User: Which surface of the target, a lipocalin family protein from Spirosoma, does this nanobody need to cover?

Target: MKNLLLSVALLLTLVVGCHSDDSIGPASLLYKRWHVFQTRGVNDSTWAVYDADAYYDTEYRPDGTLIYRRNGILTSVPCCSSSRFERNGVIIQYIDFLSGCPYTKCGANSPATITILSTNLLELQIGNQLTQYTPAQ

Starting binder: QVQLQESGGGLVQSGGSLRLSCAASRNIFIFNVMGWYRQAPGNQRELVASISSDGSTHYVDSVKGRFTISRDIAENTVYLQMNSLNPEDTAVYYCKGQLSGEGYNLDYWGKGTQVTVSS

Predicted starting complex, target first:
């Protein structure tokens, strides 16, 4: 199947149509602090809202760095999480996955698909789970 | 609303046993790992035992052979069976659930339950 690469001479003419979707806004919207809000399985009809003991957010920086905060204070990279990312269209690859943590077994490092990106909502799908985030601050 | 609630703490004589419970208001299967931590006065909070989502367990050396972590997924509860207690086990014991993944991190902490071991 042909994809974005091939009309290579057209890399210039813009394969822009490949990514246009009303639910996916400009790429720059990703680069902020996102507070995790709720999750559901792709086959579930209802959301489970997170109600953690603190306010957590994750910041995607334009340089590919992921920053984690608890109650607004910087933390180290959590176990089973990554310190960097790369974005290609709607796919986020997580890089420098921290998995060799004492006392913890992690699942696989899997990419995320951006399914919603707007001023007020980020939704990511990883495997069979959808997770929604709202802007922090 | 979502909370981890510890119970089962109390005063016990050296050599005795206690069983701590950590009831979660939501399905505990969602956590990457759940664990028990303890904090004695003047010390940092330290890991005691953990149970990963696949059921595998870990214990710090000072409690191996005496403590057992377990869970009942149907009851959304994690347990810590503490046997052969000694005064050095005296601390506030906290339950923790970690729900982390790519692009997010959440820790859930209980309020703690006091364990006091008299000599």
């Amino acid at each position: 199947m042909k994809n974005l690469l091939l009309s290579v001479a057209l890399l210039l003419t813009l394969v822009v149509g490949c990514h246009s979707d009303d639910s996916i806004g400009p790429a720059s919207l990703l680069y902020k602090r996102w507070h995790v809000f709720q999750t559901r399985g792709v086959n579930d009809s209802t959301w489970a809202v997170y109600d953690a003991d603190a306010y957590y957010d994750t910041e995607y920086r334009p340089d590919g760095t992921l920053i984690y905060r608890r109650n607004g204070i910087l933390t180290s990279v959590p176990c089973c999480s990554s310190s960097r990312f790369e974005r290609n269209g709607v796919i986020i690859q997580y890089i420098d996955f921290l998995s060799g943590c004492p006392y913890t077994k992690c699942g696989a490092n899997s990419p995320a698909t951006i399914t919603i990106l707007s001023t007020n909502l980020l939704e990511l799908q990883i495997g069979n789970q959808l997770t929604q985030y709202t802007p922090a601050q | 609303q979502v909370q981890l609630q510890e119970s089962g703490g109390g005063l016990v004589q050296s050599g005795g046993s206690l069983r701590l419970s950590c009831a979660a208001s939501r399905n505990i299967f969602i956590f990457n790992v759940m664990g028990w931590y303890r904090q004695a006065p003047g010390n940092q909070r330290e890991l005691v035992a953990s149970i990963s989502s696949d059921g595998s367990t870990h214990y710090v050396d000072s409690v191996k052979g005496r403590f057992t972590i377990s869970r009942d997924i149907a009851e959304n509860t994690v347990y810590l069976q503490m046997n052969s207690l000694n005064p050095e086990d005296t601390a506030v014991y906290y339950c923790k659930g970690q729900l982390s993944g790519e692009g997010y991190n959440l820790d859930y902490w209980g309020k703690g339950t006091q364990v006091t071991v008299s000599s």

Expert: A patch of strands and neighbouring loops. Every structure and binding effect here is computed, not measured. Numbering is sequential along each chain, not antibody-style. Replacements are in the binder, and the residues they touch are the target's.

User: Are serine in place of Asn32, glycine in place of Val33 and leucine in place of Gln98 likely to strengthen binding?

Expert: The start has no reliable placement to show contacts, and this candidate is predicted to bind more weakly. Its placement is also uncertain, leaving the loss unexplained.

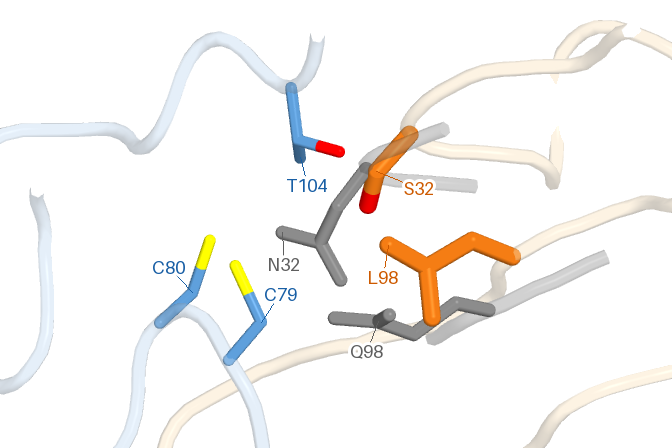
Replacements at 98 and 32 (old side chains gray, new orange) appear with target Cys79, Cys80 and Thr104 (blue). Dashes in these pictures mark polar contacts in a single prediction; the text goes by what most predictions agree on, which may be fewer bonds.

User: Should leucine in place of Gln98, phenylalanine in place of Tyr104 and methionine in place of Tyr108 bind worse than the start?

Expert: No, this is expected to bind far better, and it becomes the current lead. Phe104 rests on target Val36, Thr39 and Thr131, Met108 on Tyr50 and Asp51, and Leu98 grazes Cys79. Shedding a hydroxyl may suit the nonpolar surface around Val36, though no replacement is isolated.

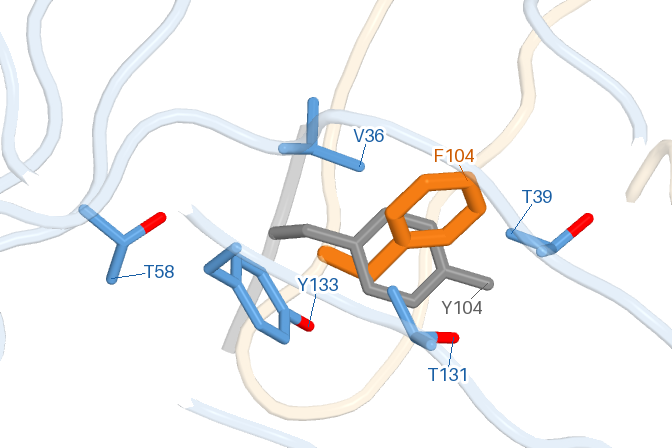
Phenylalanine in place of Tyr104 appears with target Val36, Thr39 and Thr131.

User: Rank glycine in place of Val33, serine in place of Asn105 and tyrosine in place of Met108 against the current lead.

Expert: The originals touch target Thr104, Pro78 and Tyr50/Asp51, respectively. The lead is predicted to be far stronger. Gly33 loses its contact, Tyr108 shifts to Asp51 and Ala52, and binder Val2 loses backbone hydrogen bonds to Val49 and Asp51, plausibly loosening that edge.

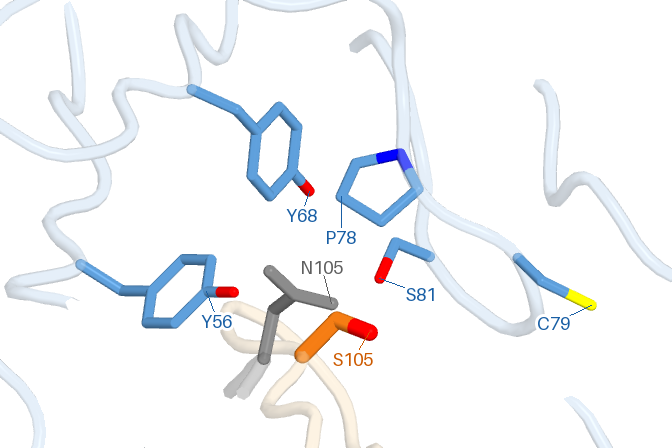
Serine in place of Asn105 appears with target Pro78 and Cys79.

User: Are serine in place of Asn32, leucine in place of Met34 and serine in place of Asn105 a predicted improvement?

Expert: Asn32 touches target Cys80, Asn105 touches Pro78, and Met34 has no steady partner. Yes, an improvement is predicted, and this becomes the current lead. The serines keep those contacts, Leu34 makes none, and binder Arg26 loses a hydrogen bond to Thr46, so contacts don't explain the gain.

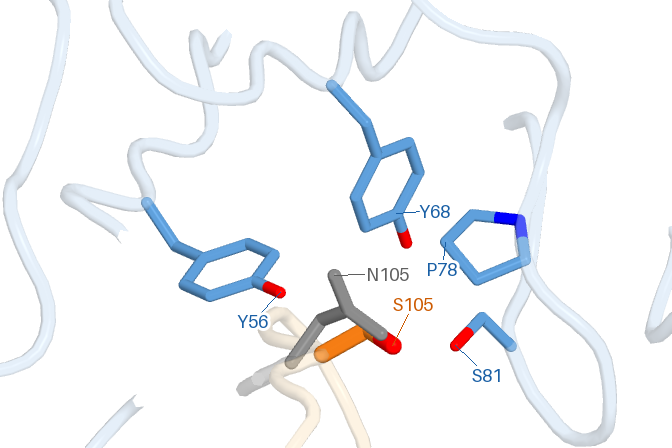
Serine in place of Asn105 appears with target Tyr56 and Pro78.

User: Would glycine in place of Ser105, tyrosine in place of Leu106 and asparagine in place of Asp107 make the complex more or less stable?

Expert: Ser105 meets target Pro78, Leu106 lies against Tyr50, Ala52 and Tyr56, and Asp107's backbone hydrogen-bonds to Asp53 and Tyr56. Much less stable, by prediction. Tyr106 still packs, but its neighbours only graze the target; the lost backbone bonds may matter.

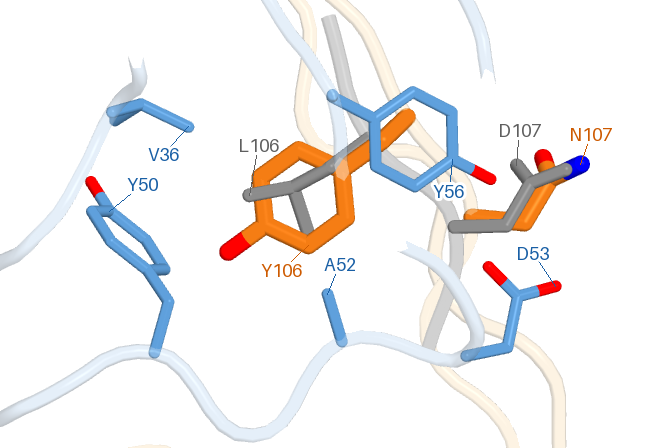
Replacements at 106 and 107 appear with target Tyr50, Asp53 and Tyr56.

User: Is stronger binding predicted with threonine in place of Gly103, isoleucine in place of Phe104 and tyrosine in place of Ser105?

Expert: Gly103's backbone bonds to target Thr58, Phe104 touches Val36 and Tyr133, and Ser105 touches Pro78. No, weaker binding is expected. Thr103 gains nonpolar contacts and bonds to Tyr133 instead of Thr58, while Ile104 loses Tyr133. Added bulk may displace the loop.

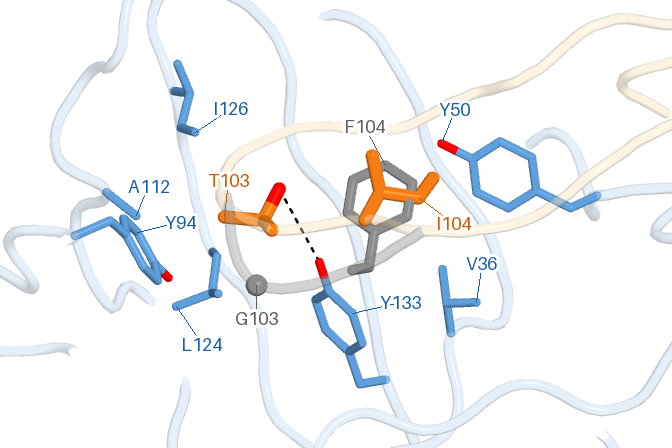
Replacements at 103 and 104 appear with target Val36, Tyr94 and Tyr133.

User: Are isoleucine in place of Ser50, isoleucine in place of Leu106 and tyrosine in place of Asp107 likely to strengthen binding?

Expert: Ser50 grazes target Tyr103; the others hold the Tyr50–Tyr56 stretch. No, they are predicted to weaken it. That stretch stays engaged, but contacts with target Ala48, Tyr103 and Thr104 disappear, suggesting poorer seating.

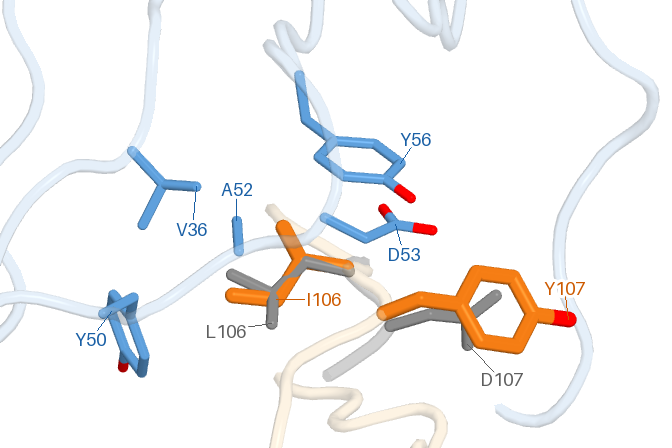
Replacements at 106 and 107 appear with target Ala52, Asp53 and Tyr56.

User: Should arginine in place of Ser32, threonine in place of Ser100 and lysine in place of Gly103 bind worse?

Expert: Ser32 touches target Cys80, Ser100 hydrogen-bonds to Cys79, Cys80 and Ser81, and Gly103 to Thr58. Yes, far worse in the prediction, with no dependable placement. Long, charged side chains may not fit here.

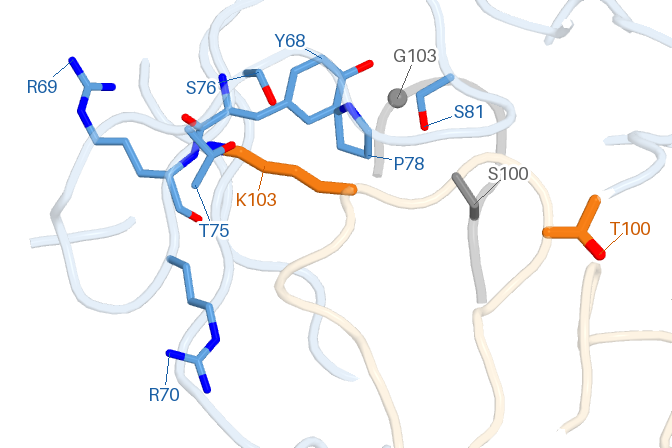
Replacements at 103 and 100, overlaid on the lead's pose, appear with target Tyr68, Pro78 and Ser81.

User: Rank histidine in place of Ser32, arginine in place of Phe104 and glycine in place of Ser105 against the current lead.

Expert: The originals touch target Cys80, Val36/Tyr133 and Pro78. The lead is modelled as stronger. His32 adds a bond to Gly107, but Arg104 and Gly105 only skim the surface. Charge probably substitutes poorly for aromatic packing.

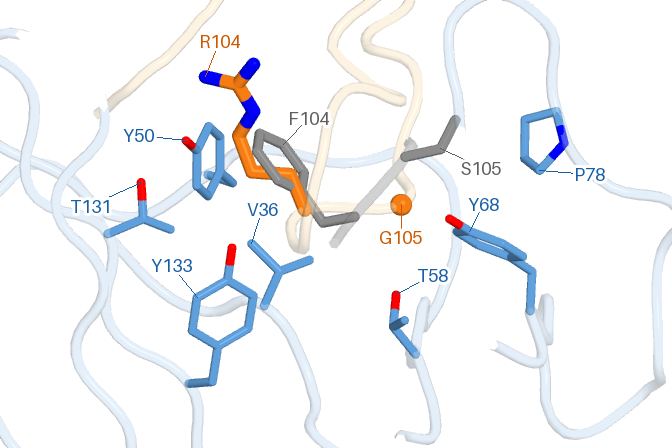
Replacements at 104 and 105 appear with target Val36, Pro78 and Tyr133.

User: Would glutamine in place of Ser52, glycine in place of Glu102 and serine in place of Gly103 be an improvement?

Expert: Ser52 bonds to target Lys105, Glu102 lies against Tyr94, Ser110 and Ile126, and Gly103 bonds to Thr58. No, a large predicted step backward. Gln52 and Ser103 add contacts, but Gly102 hardly engages, so losing that side chain may be costly.

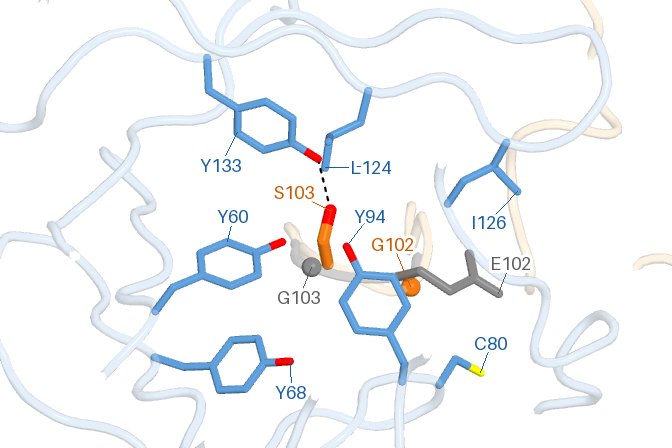
Replacements at 102 and 103 appear with target Tyr94, Ile126 and Tyr133.

User: Would aspartate in place of His58, asparagine in place of Ser105 and tyrosine in place of Met108 raise or lower stability?

Expert: The originals touch target Tyr103, Pro78 and Tyr50/Asp51. Computed stability falls sharply, and placement becomes uncertain. Lost histidine and methionine packing is a possible cause.

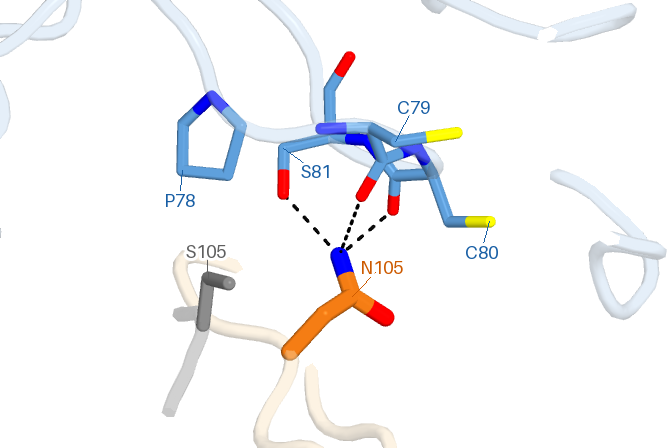
Asparagine in place of Ser105 appears with target Pro78 and Ser81.

User: Is stronger binding predicted with arginine in place of Ser52, tyrosine in place of Leu99 and aspartate in place of Glu102?

Expert: The originals meet target Lys105, Tyr50 and the Tyr94 patch. No, far weaker binding is expected, with no trustworthy arrangement to explain why.

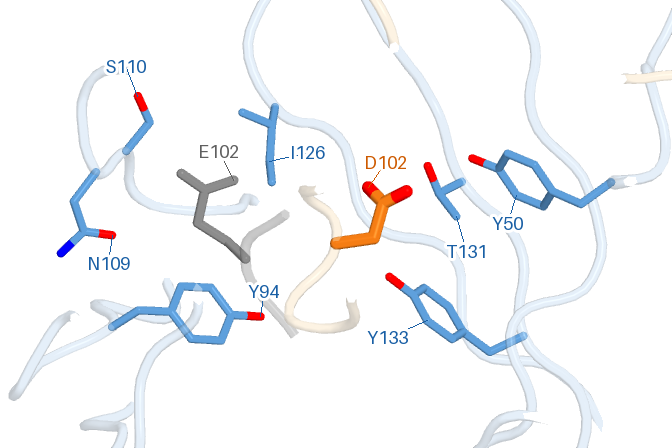
Aspartate in place of Glu102, overlaid on the lead's pose, appears with target Tyr94 and Ser110.

User: Are histidine in place of Phe104, aspartate in place of Leu106 and serine in place of Asp107 likely to help?

Expert: The originals cover target Val36, Tyr133 and the Tyr50–Tyr56 stretch. No, predicted binding weakens greatly, and no clear placement emerges. Polar groups likely suit this hydrophobic surface poorly.

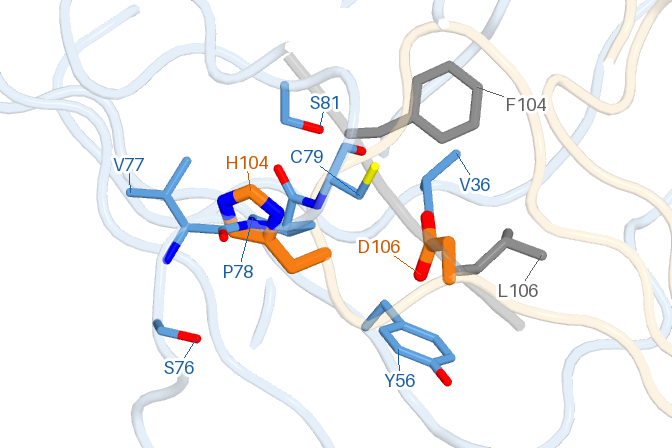
Replacements at 104 and 106, overlaid on the lead's pose, appear with target Val36 and Tyr56.

User: Should tyrosine in place of Ser50, serine in place of Gly103 and valine in place of Leu106 bind worse?

Expert: Ser50 grazes target Tyr103, Gly103 bonds to Thr58, and Leu106 touches Tyr50, Ala52 and Tyr56. Yes, this candidate is expected to bind far worse. Placement is unresolved, so the cause is unclear.

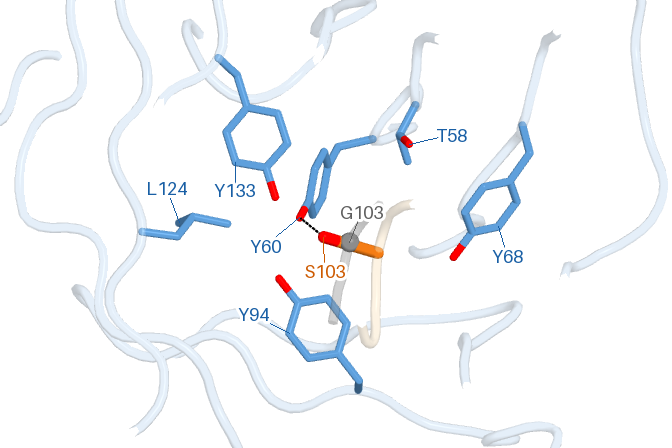
Serine in place of Gly103 appears with target Thr58 and Tyr94.

User: Rank leucine in place of Phe29, threonine in place of Val33 and proline in place of Glu102 against the current lead.

Expert: Phe29 has no steady partner, Val33 touches target Thr104, and Glu102 the Tyr94 patch. The predictions look equivalent, so the lead stays. Thr33 hydrogen-bonds to Thr104. Pro102 keeps Tyr94 and Ile126 and adds backbone bonds to Tyr68 and Ser82, perhaps offsetting the loss of Ser110.

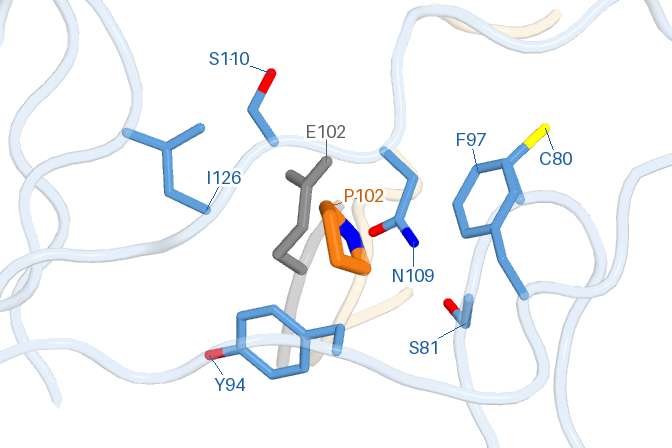
Proline in place of Glu102 appears with target Tyr94 and Ile126.

User: Would tyrosine in place of Ser52, proline in place of Ser53 and asparagine in place of Ser56 be an improvement?

Expert: Ser52 bonds to target Lys105, which the others graze. No, a large predicted setback. Tyr52 moves to Tyr103 and Thr104, which binder Leu47 and Val33 release, suggesting that the ring crowds them out.

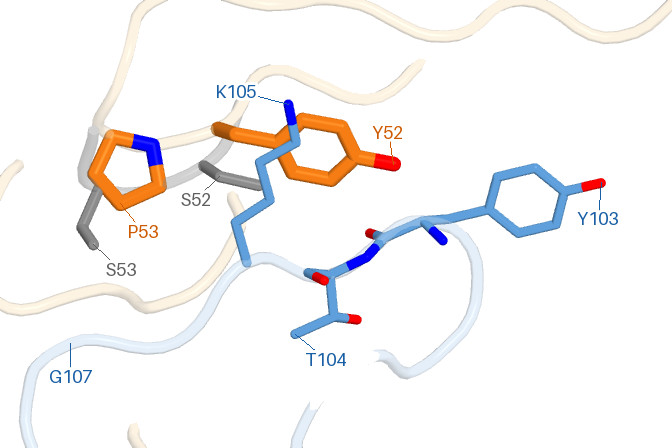
Replacements at 52 and 53 appear with target Tyr103, Thr104 and Lys105.

User: Would leucine in place of Glu102, leucine in place of Phe104 and proline in place of Asp107 raise or lower stability?

Expert: The originals engage the target's Tyr94 patch, Val36/Tyr133 and Asp53/Tyr56. Modelled stability drops steeply. Both leucines shift contacts, and positions 100 and 107 lose their hydrogen bonds. Proline's missing backbone NH may contribute.

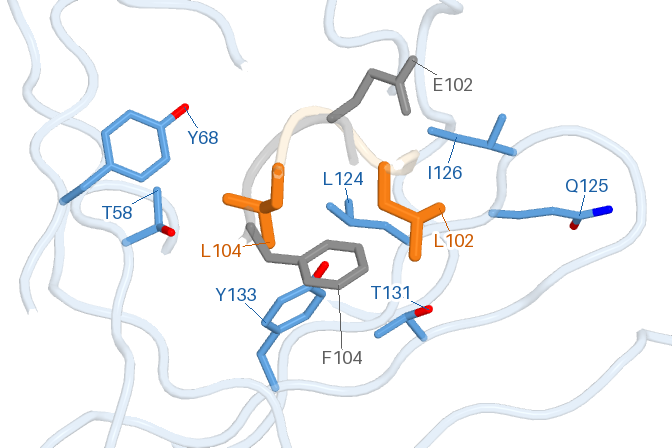
Replacements at 102 and 104 appear with target Thr58, Leu124 and Ile126.

User: Is stronger binding predicted with asparagine in place of Arg26, lysine in place of Ser100 and threonine in place of Asp107?

Expert: The originals engage target Ala48, Cys79–Ser81 and Asp53/Tyr56. No, it is expected to be far weaker. Thr107 keeps the backbone bonds, but Asn26 only brushes Ala48 and Lys100 disengages, pointing to the lost serine bonds as a likely cause.

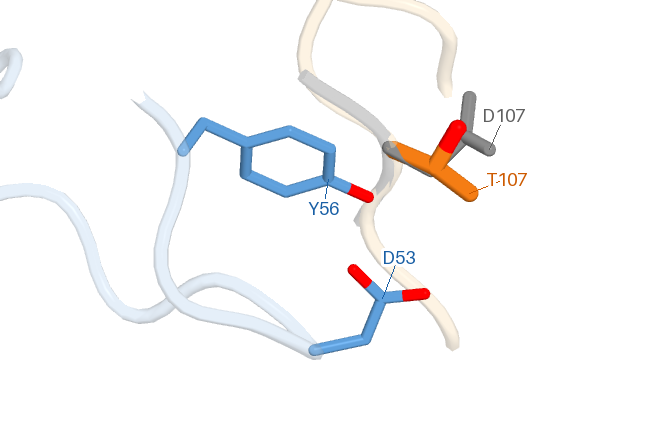
Threonine in place of Asp107 appears with target Asp53 and Tyr56.

User: Which candidate is best overall?

Expert: The one carrying Ser32, Leu34, Leu98, Phe104, Ser105 and Met108. It has a confidently modelled interface and is predicted to bind far better than the start.

Final binder: QVQLQESGGGLVQSGGSLRLSCAASRNIFIFSVLGWYRQAPGNQRELVASISSDGSTHYVDSVKGRFTISRDIAENTVYLQMNSLNPEDTAVYYCKGLLSGEGFSLDMWGKGTQVTVSS

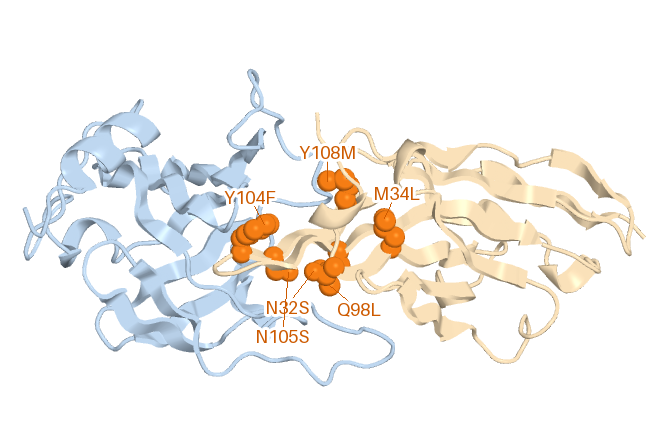
The whole complex shows the target pale blue, the binder pale orange and side chains changed from the start as orange spheres.

User: What does this target want from a binder?

Expert: The predictions favor a CDR3, the third binding loop, with hydrophobic Phe104 against target Val36 and Tyr133, and Leu99, Leu106 and Met108 around target Tyr50. They favor small residues at 100, 103 and 105, with Ser100 hydrogen-bonding to the target's Cys79–Ser81 loop, and a side chain at 102 that reaches Tyr94 and Ile126. Binder Val2 and Asp107 supply backbone bonds, while Val33, Ser52 and His58 hold target Tyr103–Lys105.

Because replacements come in groups, these preferences are inferences. They argue against charge at 104 or 106, bulk at 52, 100 or 103, and anything that breaks the backbone pairing at 107.